# Design review of a minibinder against Bacillus subtilis YyaT

The binder covered a mixed surface on YyaT, an uncharacterized protein from Bacillus subtilis: strands bearing basic, acidic and hydrophobic side chains, bordered by a largely acidic stretch of helix and loop.

Target sequence: MNIKRITTEADLHEALKIRRGVFIEEQHVSEADEFDEFDTLQEQCQHILVYHENQPVGTGRARIVGHTAKLERICILKPYRKYGLGKIIVSGLEEIMKEKGLTSYKLHGQTQAAGFYQKLGYQISSQEFMEDGIPHVLMTKEISRNIT

Starting binder, 94 residues: MSLEEELKEVFLEVLRESEENVEKMREILEKFEEEDISPSYAYHLTLEHLERTNPRAYRLVKEVLRKFRARGRGKRALMRAMLRIYKEWARENQ

In silico complex, binder last:
């Protein structure tokens, strides 16, 4: 399994291409809403690529928001969703943020994917809400240090 | 008058109109700033409130987004503009 922390503009461009295919082309999100100022290589904005048979097929982004790591833009090209790559993306982003000292994590997960995130230790923390025609929930995770 | 200046005028009218408007917009904008809700959901909640309480503001916010998108800016940019207006107003009305 091959995963790469993005450190070059070329790799960031590959991640943006994957997001265009999934969010804009498949899910019909407006381009102006999909791409934003956090699509940069600044330290507080972390991006990864995941590969299947040497092809970049998935990506995710994590940002520091206050004391919380916000995971977002997690997606995999449709033909490759059956290879367990989603766990690799989430775990990779969590490892990066854990190295930065963060213990609180949140994401807005599509409701149909909530079970996937729950298996990774996230809890549903909101009522369902519609985002660009797709139902979502806020999901949160805390890393325990034997105190709780 | 620019569209952003029109947004400011109308949004200030909304804030002056009632304490309900102030409380609701504070709630939405604070959650947006903390990133507890997405820009899309903040926009939705804003429109949901304004459609009921100030139809003119409702229509203007939708038009501002259309103009923002023509310039490559989306819902995050719009909600940031509203947050800035709110913060300026709140500072002056403490």
């Amino acid at each position: 399994m091959n995963i790469k922390r993005i450190t070059t503009e070329a790799d960031l461009h590959e991640a943006l291409k994957i997001r265009r295919g999934v969010f804009i082309e498949e899910q019909h999100v407006s381009e102006a809403d999909e791409f934003d100022e956090f699509d940069t290589l600044q330290e507080q904005c972390q991006h990864i690529l995941v590969y299947h048979e040497n092809q970049p097929v998935g990506t995710g982004r994590a940002r520091i928001v206050g004391h919380t790591a916000k995971l977002e833009r997690i997606c995999i090209l449709k033909p490759y969703r059956k290879y367990g790559l989603g766990k690799i993306i989430v775990s990779g982003l969590e490892e990066i943020m854990k190295e930065k000292g963060l213990t609180s994590y949140k994401l807005h997960g599509q409701t149909q994917a909530a079970g996937f995130y729950q298996k990774l230790g996230y809890q549903i923390s909101s009522q369902e809400f519609m985002e660009d025609g797709i139902p979502h929930v806020l999901m949160t995770k805390e890393i325990s240090r034997n105190i709780t | 008058m620019s569209l952003e200046e029109e947004l400011k005028e109308v949004f200030l009218e909304v804030l002056r109109e009632s304490e309900e408007n102030v409380e609701k917009m504070r709630e939405i904008l604070e959650k947006f700033e903390e990133e507890d809700i997405s820009p899309s959901y903040a926009y939705h909640l804003t429109l949901e409130h304004l459609e009921r309480t100030n139809p003119r503001a409702y229509r203007l916010v939708k038009e501002v987004l259309r103009k923002f998108r023509a310039r490559g800016r989306g819902k995050r940019a719009l909600m940031r503009a509203m947050l800035r207006i709110y913060k300026e107003w709140a500072r002056e009305n403490q």

The binder's loop at positions 35 to 38 met the target's strands, and the start of helix 3 lay against target Phe129 and Glu131. Helices 4 and 5 offered positive charges to target Asp33, Glu37 and Asp132. All structures and binding effects described here were computed, not measured.

1. Changing binder serine 38 to phenylalanine rendered the design far less potent in predicted binding. The serine had hydrogen-bonded to target Glu131, whereas the mutant could not be placed reliably on the target. The ring may have been too large for this loop position. The starting design remained the running best.

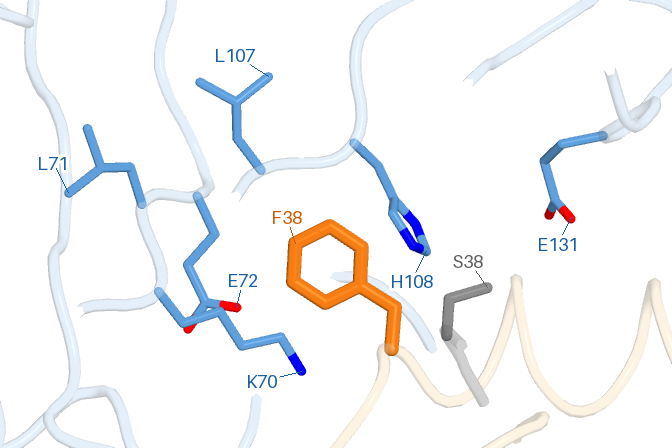
Serine 38 to phenylalanine, with the old side chain gray, the new one orange, and target residues including His108 and Glu131 blue. In every panel, a dashed line is a polar contact in that particular model; only those that persist from model to model count as bonds in the text.

2. Upon changing isoleucine 37 to lysine, tyrosine 41 to isoleucine and arginine 80 to lysine, the complex was predicted to form far less readily. Binder Ile37 had grazed target His108, the tyrosine had rested on target Phe129, and the arginine had paired with target Glu37. No dependable arrangement emerged, and no single change could be blamed. All three were dropped.

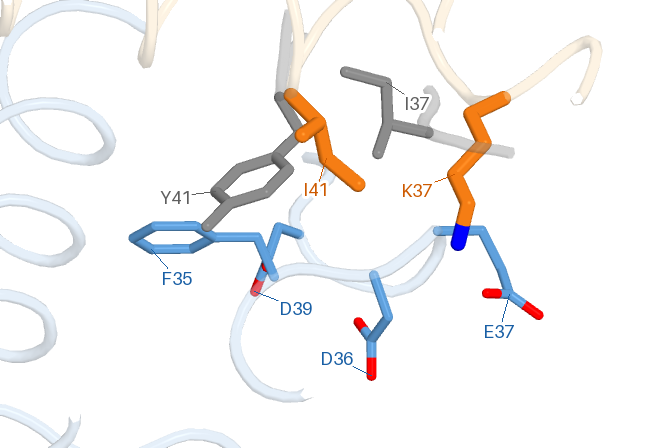
Tyrosine 41 to isoleucine and isoleucine 37 to lysine, with the earlier binder overlaid on the mutant's placement beside target Phe35, Asp36, Glu37 and Asp39.

3. The lysine 75 to tyrosine mutant was predicted to be a slightly stronger binder and became the running best. This helix 5 position kept its packing and backbone hydrogen bond with target Asp33 but gave up a salt bridge to target Asp132. Binder Ser38 also lost its hydrogen bond to target Glu131, and binder Ser40 its packing there. These losses did not explain the gain.

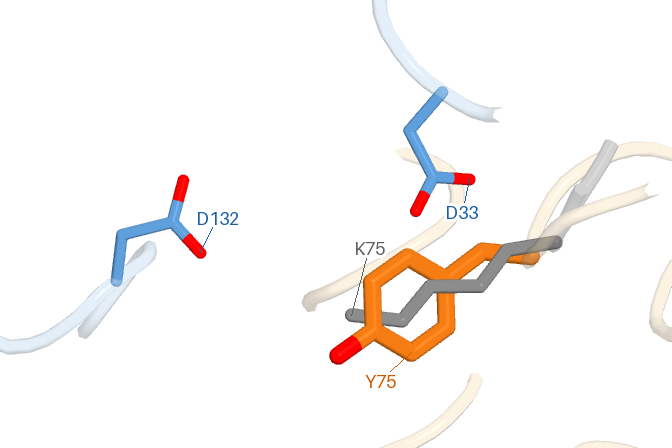
Lysine 75 to tyrosine, beside target Asp33 and Asp132.

4. Changing lysine 62 to glutamate made the binder slightly more potent in the prediction, and it was carried forward. Neither side chain had a lasting target contact from this position in helix 4, so any benefit of reversing the charge was presumably indirect.

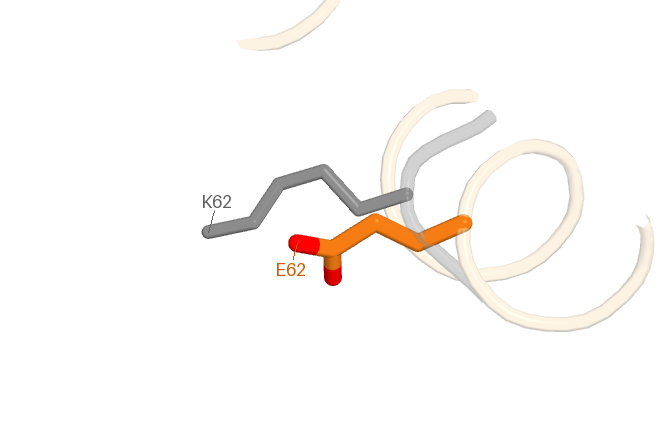
Lysine 62 to glutamate, with no target residue near enough to draw.

5. With serine 38 changed to asparagine, the modelled complex formed far less readily. The serine had nestled against target Glu131, but the mutant had no well-defined position on the target. Asparagine is polar and only modestly larger, which suggested that hydrogen-bonding ability alone was not enough here. Serine stayed.

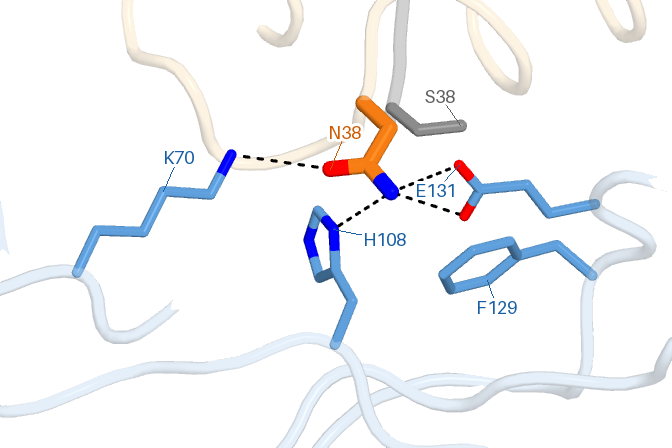
Serine 38 to asparagine, with target Lys70, His108, Phe129 and Glu131.

6. The tyrosine 41 to glycine mutant was computed to bind more strongly and became the running best. The ring in helix 3 had leaned on target Phe129, while glycine only brushed that residue and target Met130. Binder Ile37 now packed against target Phe129 and binder Ser40 against target Glu131, although binder Arg76 left target Phe38. Removing the bulky ring may have let its neighbours seat better.

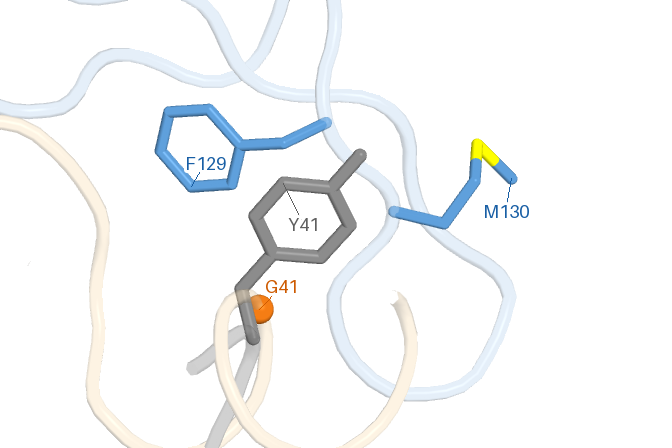
Tyrosine 41 to glycine, beside target Phe129 and Met130.

7. Changing aspartate 36 to asparagine left predicted binding potency about the same, and it was not kept. This loop residue exchanged its salt bridge to target Lys106 for a hydrogen bond and still lay against target Leu138. A neutral polar partner apparently served the lysine about as well as a charged one.

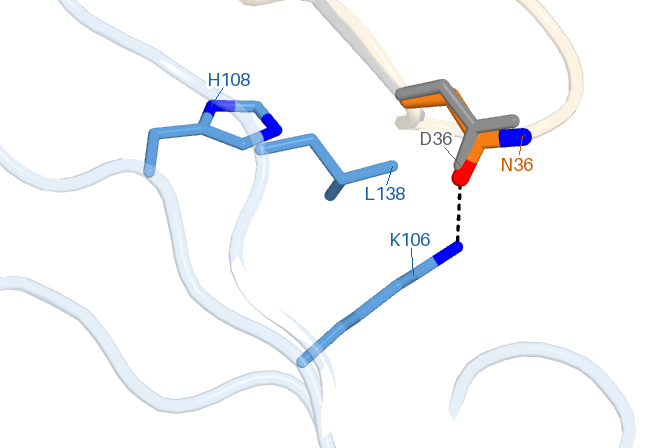
Aspartate 36 to asparagine, with target Lys106, His108 and Leu138.

8. Upon changing isoleucine 37 to valine, the complex was expected to form about as readily. The smaller branched side chain preserved the packing against target Phe129, which binder Leu45 now also reached. Either hydrophobic residue seemed to suit the aromatic ring, and the running best kept isoleucine.

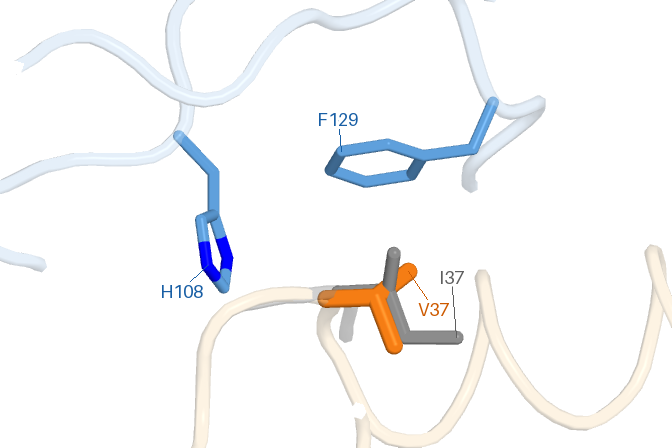
Isoleucine 37 to valine, beside target His108 and Phe129.

9. The tyrosine 75 to lysine mutant, built from the running best, was the weaker binder by prediction and was set aside. Lysine replaced the tyrosine's hydrogen bond to target Asp132 with a salt bridge. It kept the backbone hydrogen bond to target Asp33 but lost the packing there, which may have mattered more than pairing charges.

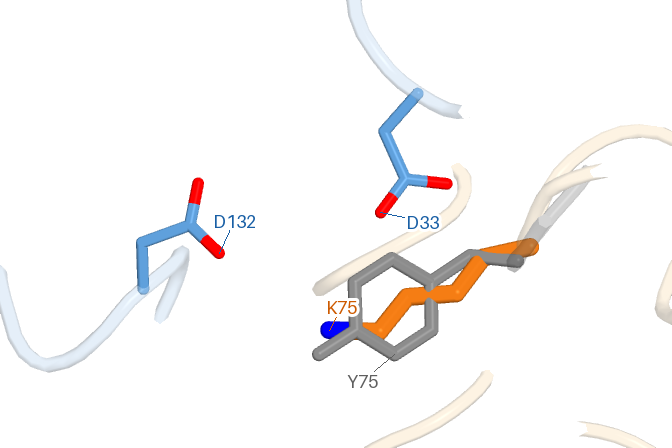
Tyrosine 75 to lysine, beside target Asp33 and Asp132.

10. Changing serine 38 to arginine rendered the binder far less potent in the model, and it was discarded. In place of serine's hydrogen bond, arginine made a salt bridge to target Glu131, hydrogen-bonded to target His108 and packed against both. These added contacts did not account for the result. Binder Glu35 lost its backbone hydrogen bond to target His108 as its neighbours gained such bonds, suggesting that the long side chain displaced the loop.

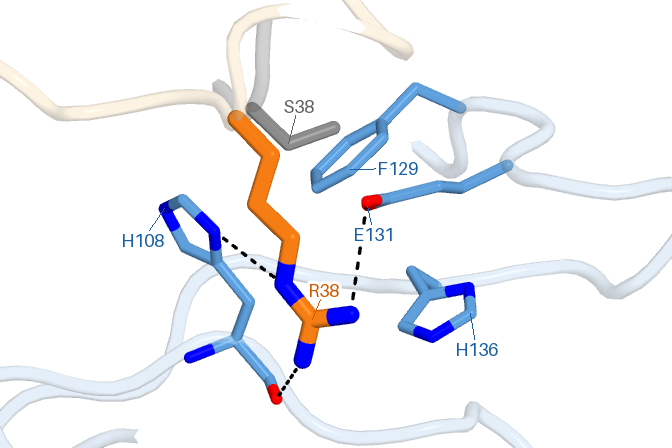
Serine 38 to arginine, with target His108, Phe129, Glu131 and His136.

11. When serine 38 was changed to tyrosine, the predicted complex formed far less readily. The serine's hydrogen bond to target Glu131 gave way to an uncertain placement of the whole binder. A hydroxyl on a large ring apparently could not stand in for one close to the backbone, and serine was retained.

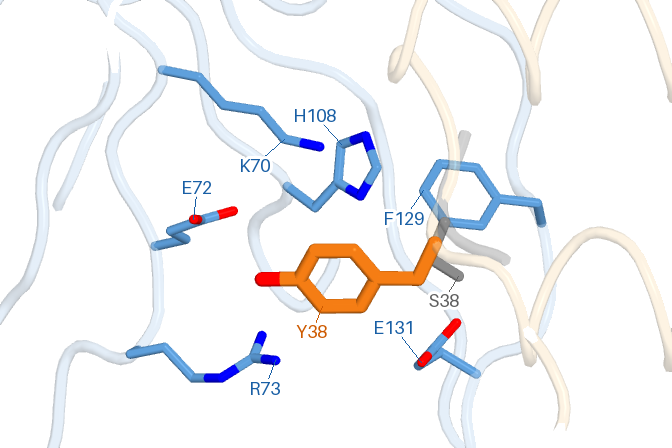
Serine 38 to tyrosine, with target residues including His108, Phe129 and Glu131.

12. The histidine 44 to glutamate mutant was predicted to be neither stronger nor weaker, and it was not adopted. From helix 3, histidine had only skimmed target Met130 and Asp132, and glutamate only skimmed the methionine. Such marginal contact probably left little to gain or lose.

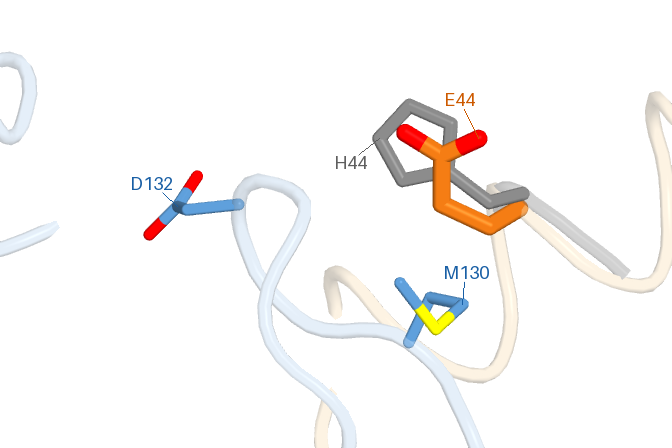
Histidine 44 to glutamate, beside target Met130 and Asp132.

13. Changing glutamate 35 to serine, serine 38 to histidine and arginine 76 to tyrosine sharply lowered predicted binding potency, and the set was dropped. The glutamate had formed salt bridges with target Arg63 and Lys70, the original serine had bonded to target Glu131, and the arginine had sat near the like charge of target Arg63. The mutant's contacts could not be trusted. Crowding at position 38 would fit the earlier mutants, but its share was not isolated.

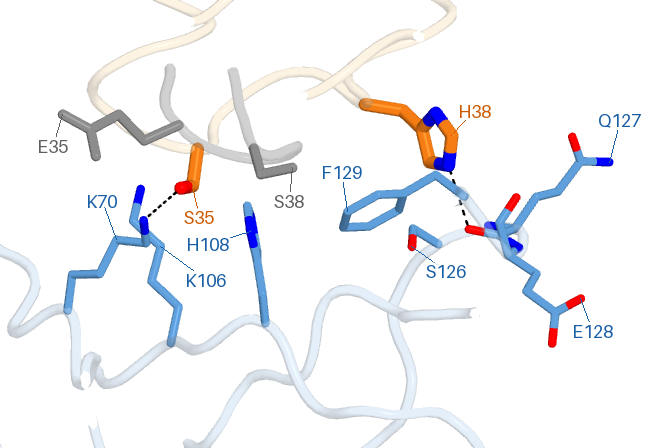
Glutamate 35 to serine and serine 38 to histidine, with target residues including Lys70, Lys106, His108 and Phe129.

14. Upon changing isoleucine 37 to asparagine, the computed complex formed far less readily, so isoleucine stayed. Its packing against target Phe129 dwindled to glancing contact with that ring and target His108. Since valine had been tolerated, the likely cause was a polar amide where a hydrophobic surface was needed.

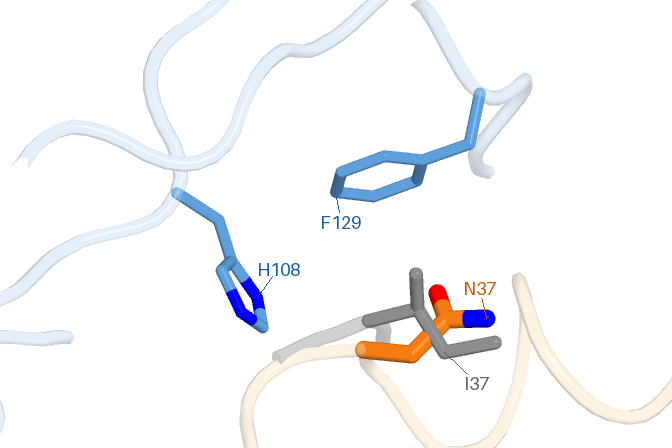
Isoleucine 37 to asparagine, beside target His108 and Phe129.

15. The glutamate 35 to isoleucine mutant was expected to bind about as strongly as the running best and did not replace it. The salt bridges to target Arg63 and Lys70 disappeared, while packing against target Val65 and Lys70 and the backbone hydrogen bond to target His108 survived. Relief of repulsion from target Glu72, or a new salt bridge between binder Arg76 and target Asp36, may have offset the loss.

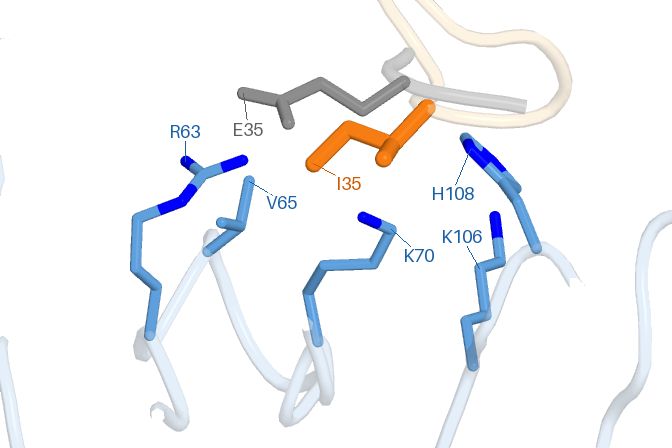
Glutamate 35 to isoleucine, with target Arg63, Val65, Lys70, Lys106 and His108.

16. Changing histidine 44 to glutamate, tyrosine 75 to lysine and arginine 80 to asparagine left modelled potency about level, and none was kept. The glutamate lay against target Glu131 and hydrogen-bonded to the backbone of target Asp132, despite their like charges. The lysine paired with that aspartate, while position 80 lost its salt bridge to target Glu37. Because lysine alone had been unfavorable, the other changes together may have compensated.

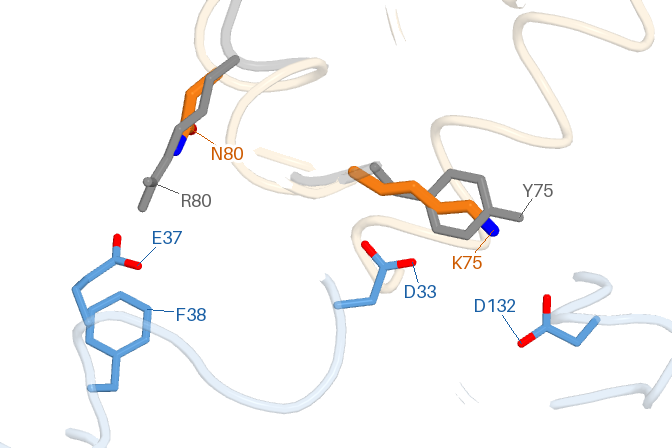
Tyrosine 75 to lysine and arginine 80 to asparagine, with target Asp33, Glu37, Phe38 and Asp132.

17. Upon changing glutamate 9 to arginine, arginine 52 to lysine and phenylalanine 68 to methionine, the complex was predicted to form more readily, and all three were kept. These positions, in helices 1, 3 and 4 respectively, had no persistent target contact before or after. Binder Glu35 lost its packing against target Lys70, and binder Tyr75 its hydrogen bond to target Asp132. The contacts did not explain the gain, and no one change could be credited.

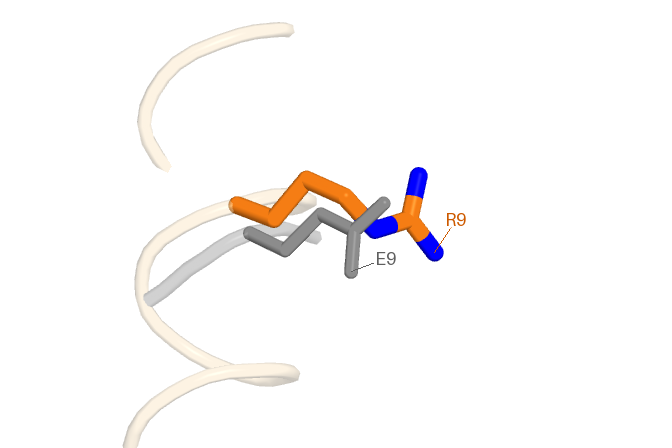
Glutamate 9 to arginine, with no target residue near enough to draw.

Mutant 17 was the overall best, with a confidently modelled interface and far better predicted binding than the start. It carried the new residues Arg9, Gly41, Lys52, Glu62, Met68 and Tyr75.

Final binder: MSLEEELKRVFLEVLRESEENVEKMREILEKFEEEDISPSGAYHLTLEHLEKTNPRAYRLVEEVLRKMRARGRGYRALMRAMLRIYKEWARENQ

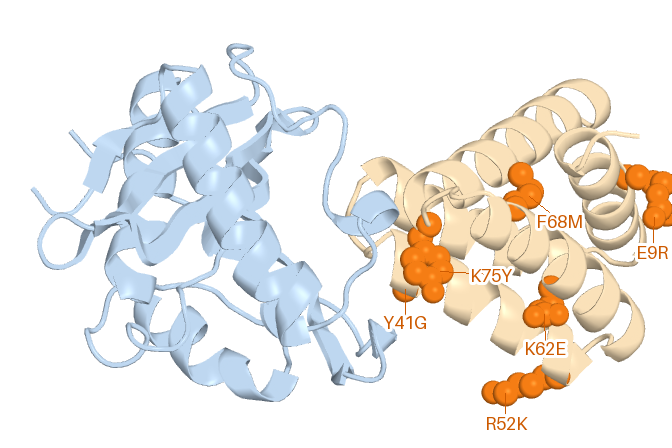
The final complex, with the target pale blue, the binder pale orange, and side chains that differ from the start as orange spheres.

The predictions favored a binder anchored by its loop, with a small serine at position 38 beside target Glu131 and a branched hydrophobic residue, isoleucine or valine, at 37 against target Phe129. They preferred glycine to tyrosine at binder position 41 and, in single changes, tyrosine to lysine at 75 against target Asp33. Charge was more negotiable: position 35 accepted glutamate or isoleucine against target Val65 and Lys70, and 36 accepted aspartate or asparagine at target Lys106. Binder Arg69 and Arg80 retained salt bridges to target Asp33 and Glu37, though neither was tested alone. The changes the predictions most clearly disfavored were a polar residue at 37 and anything larger than serine at 38, even when it added contacts.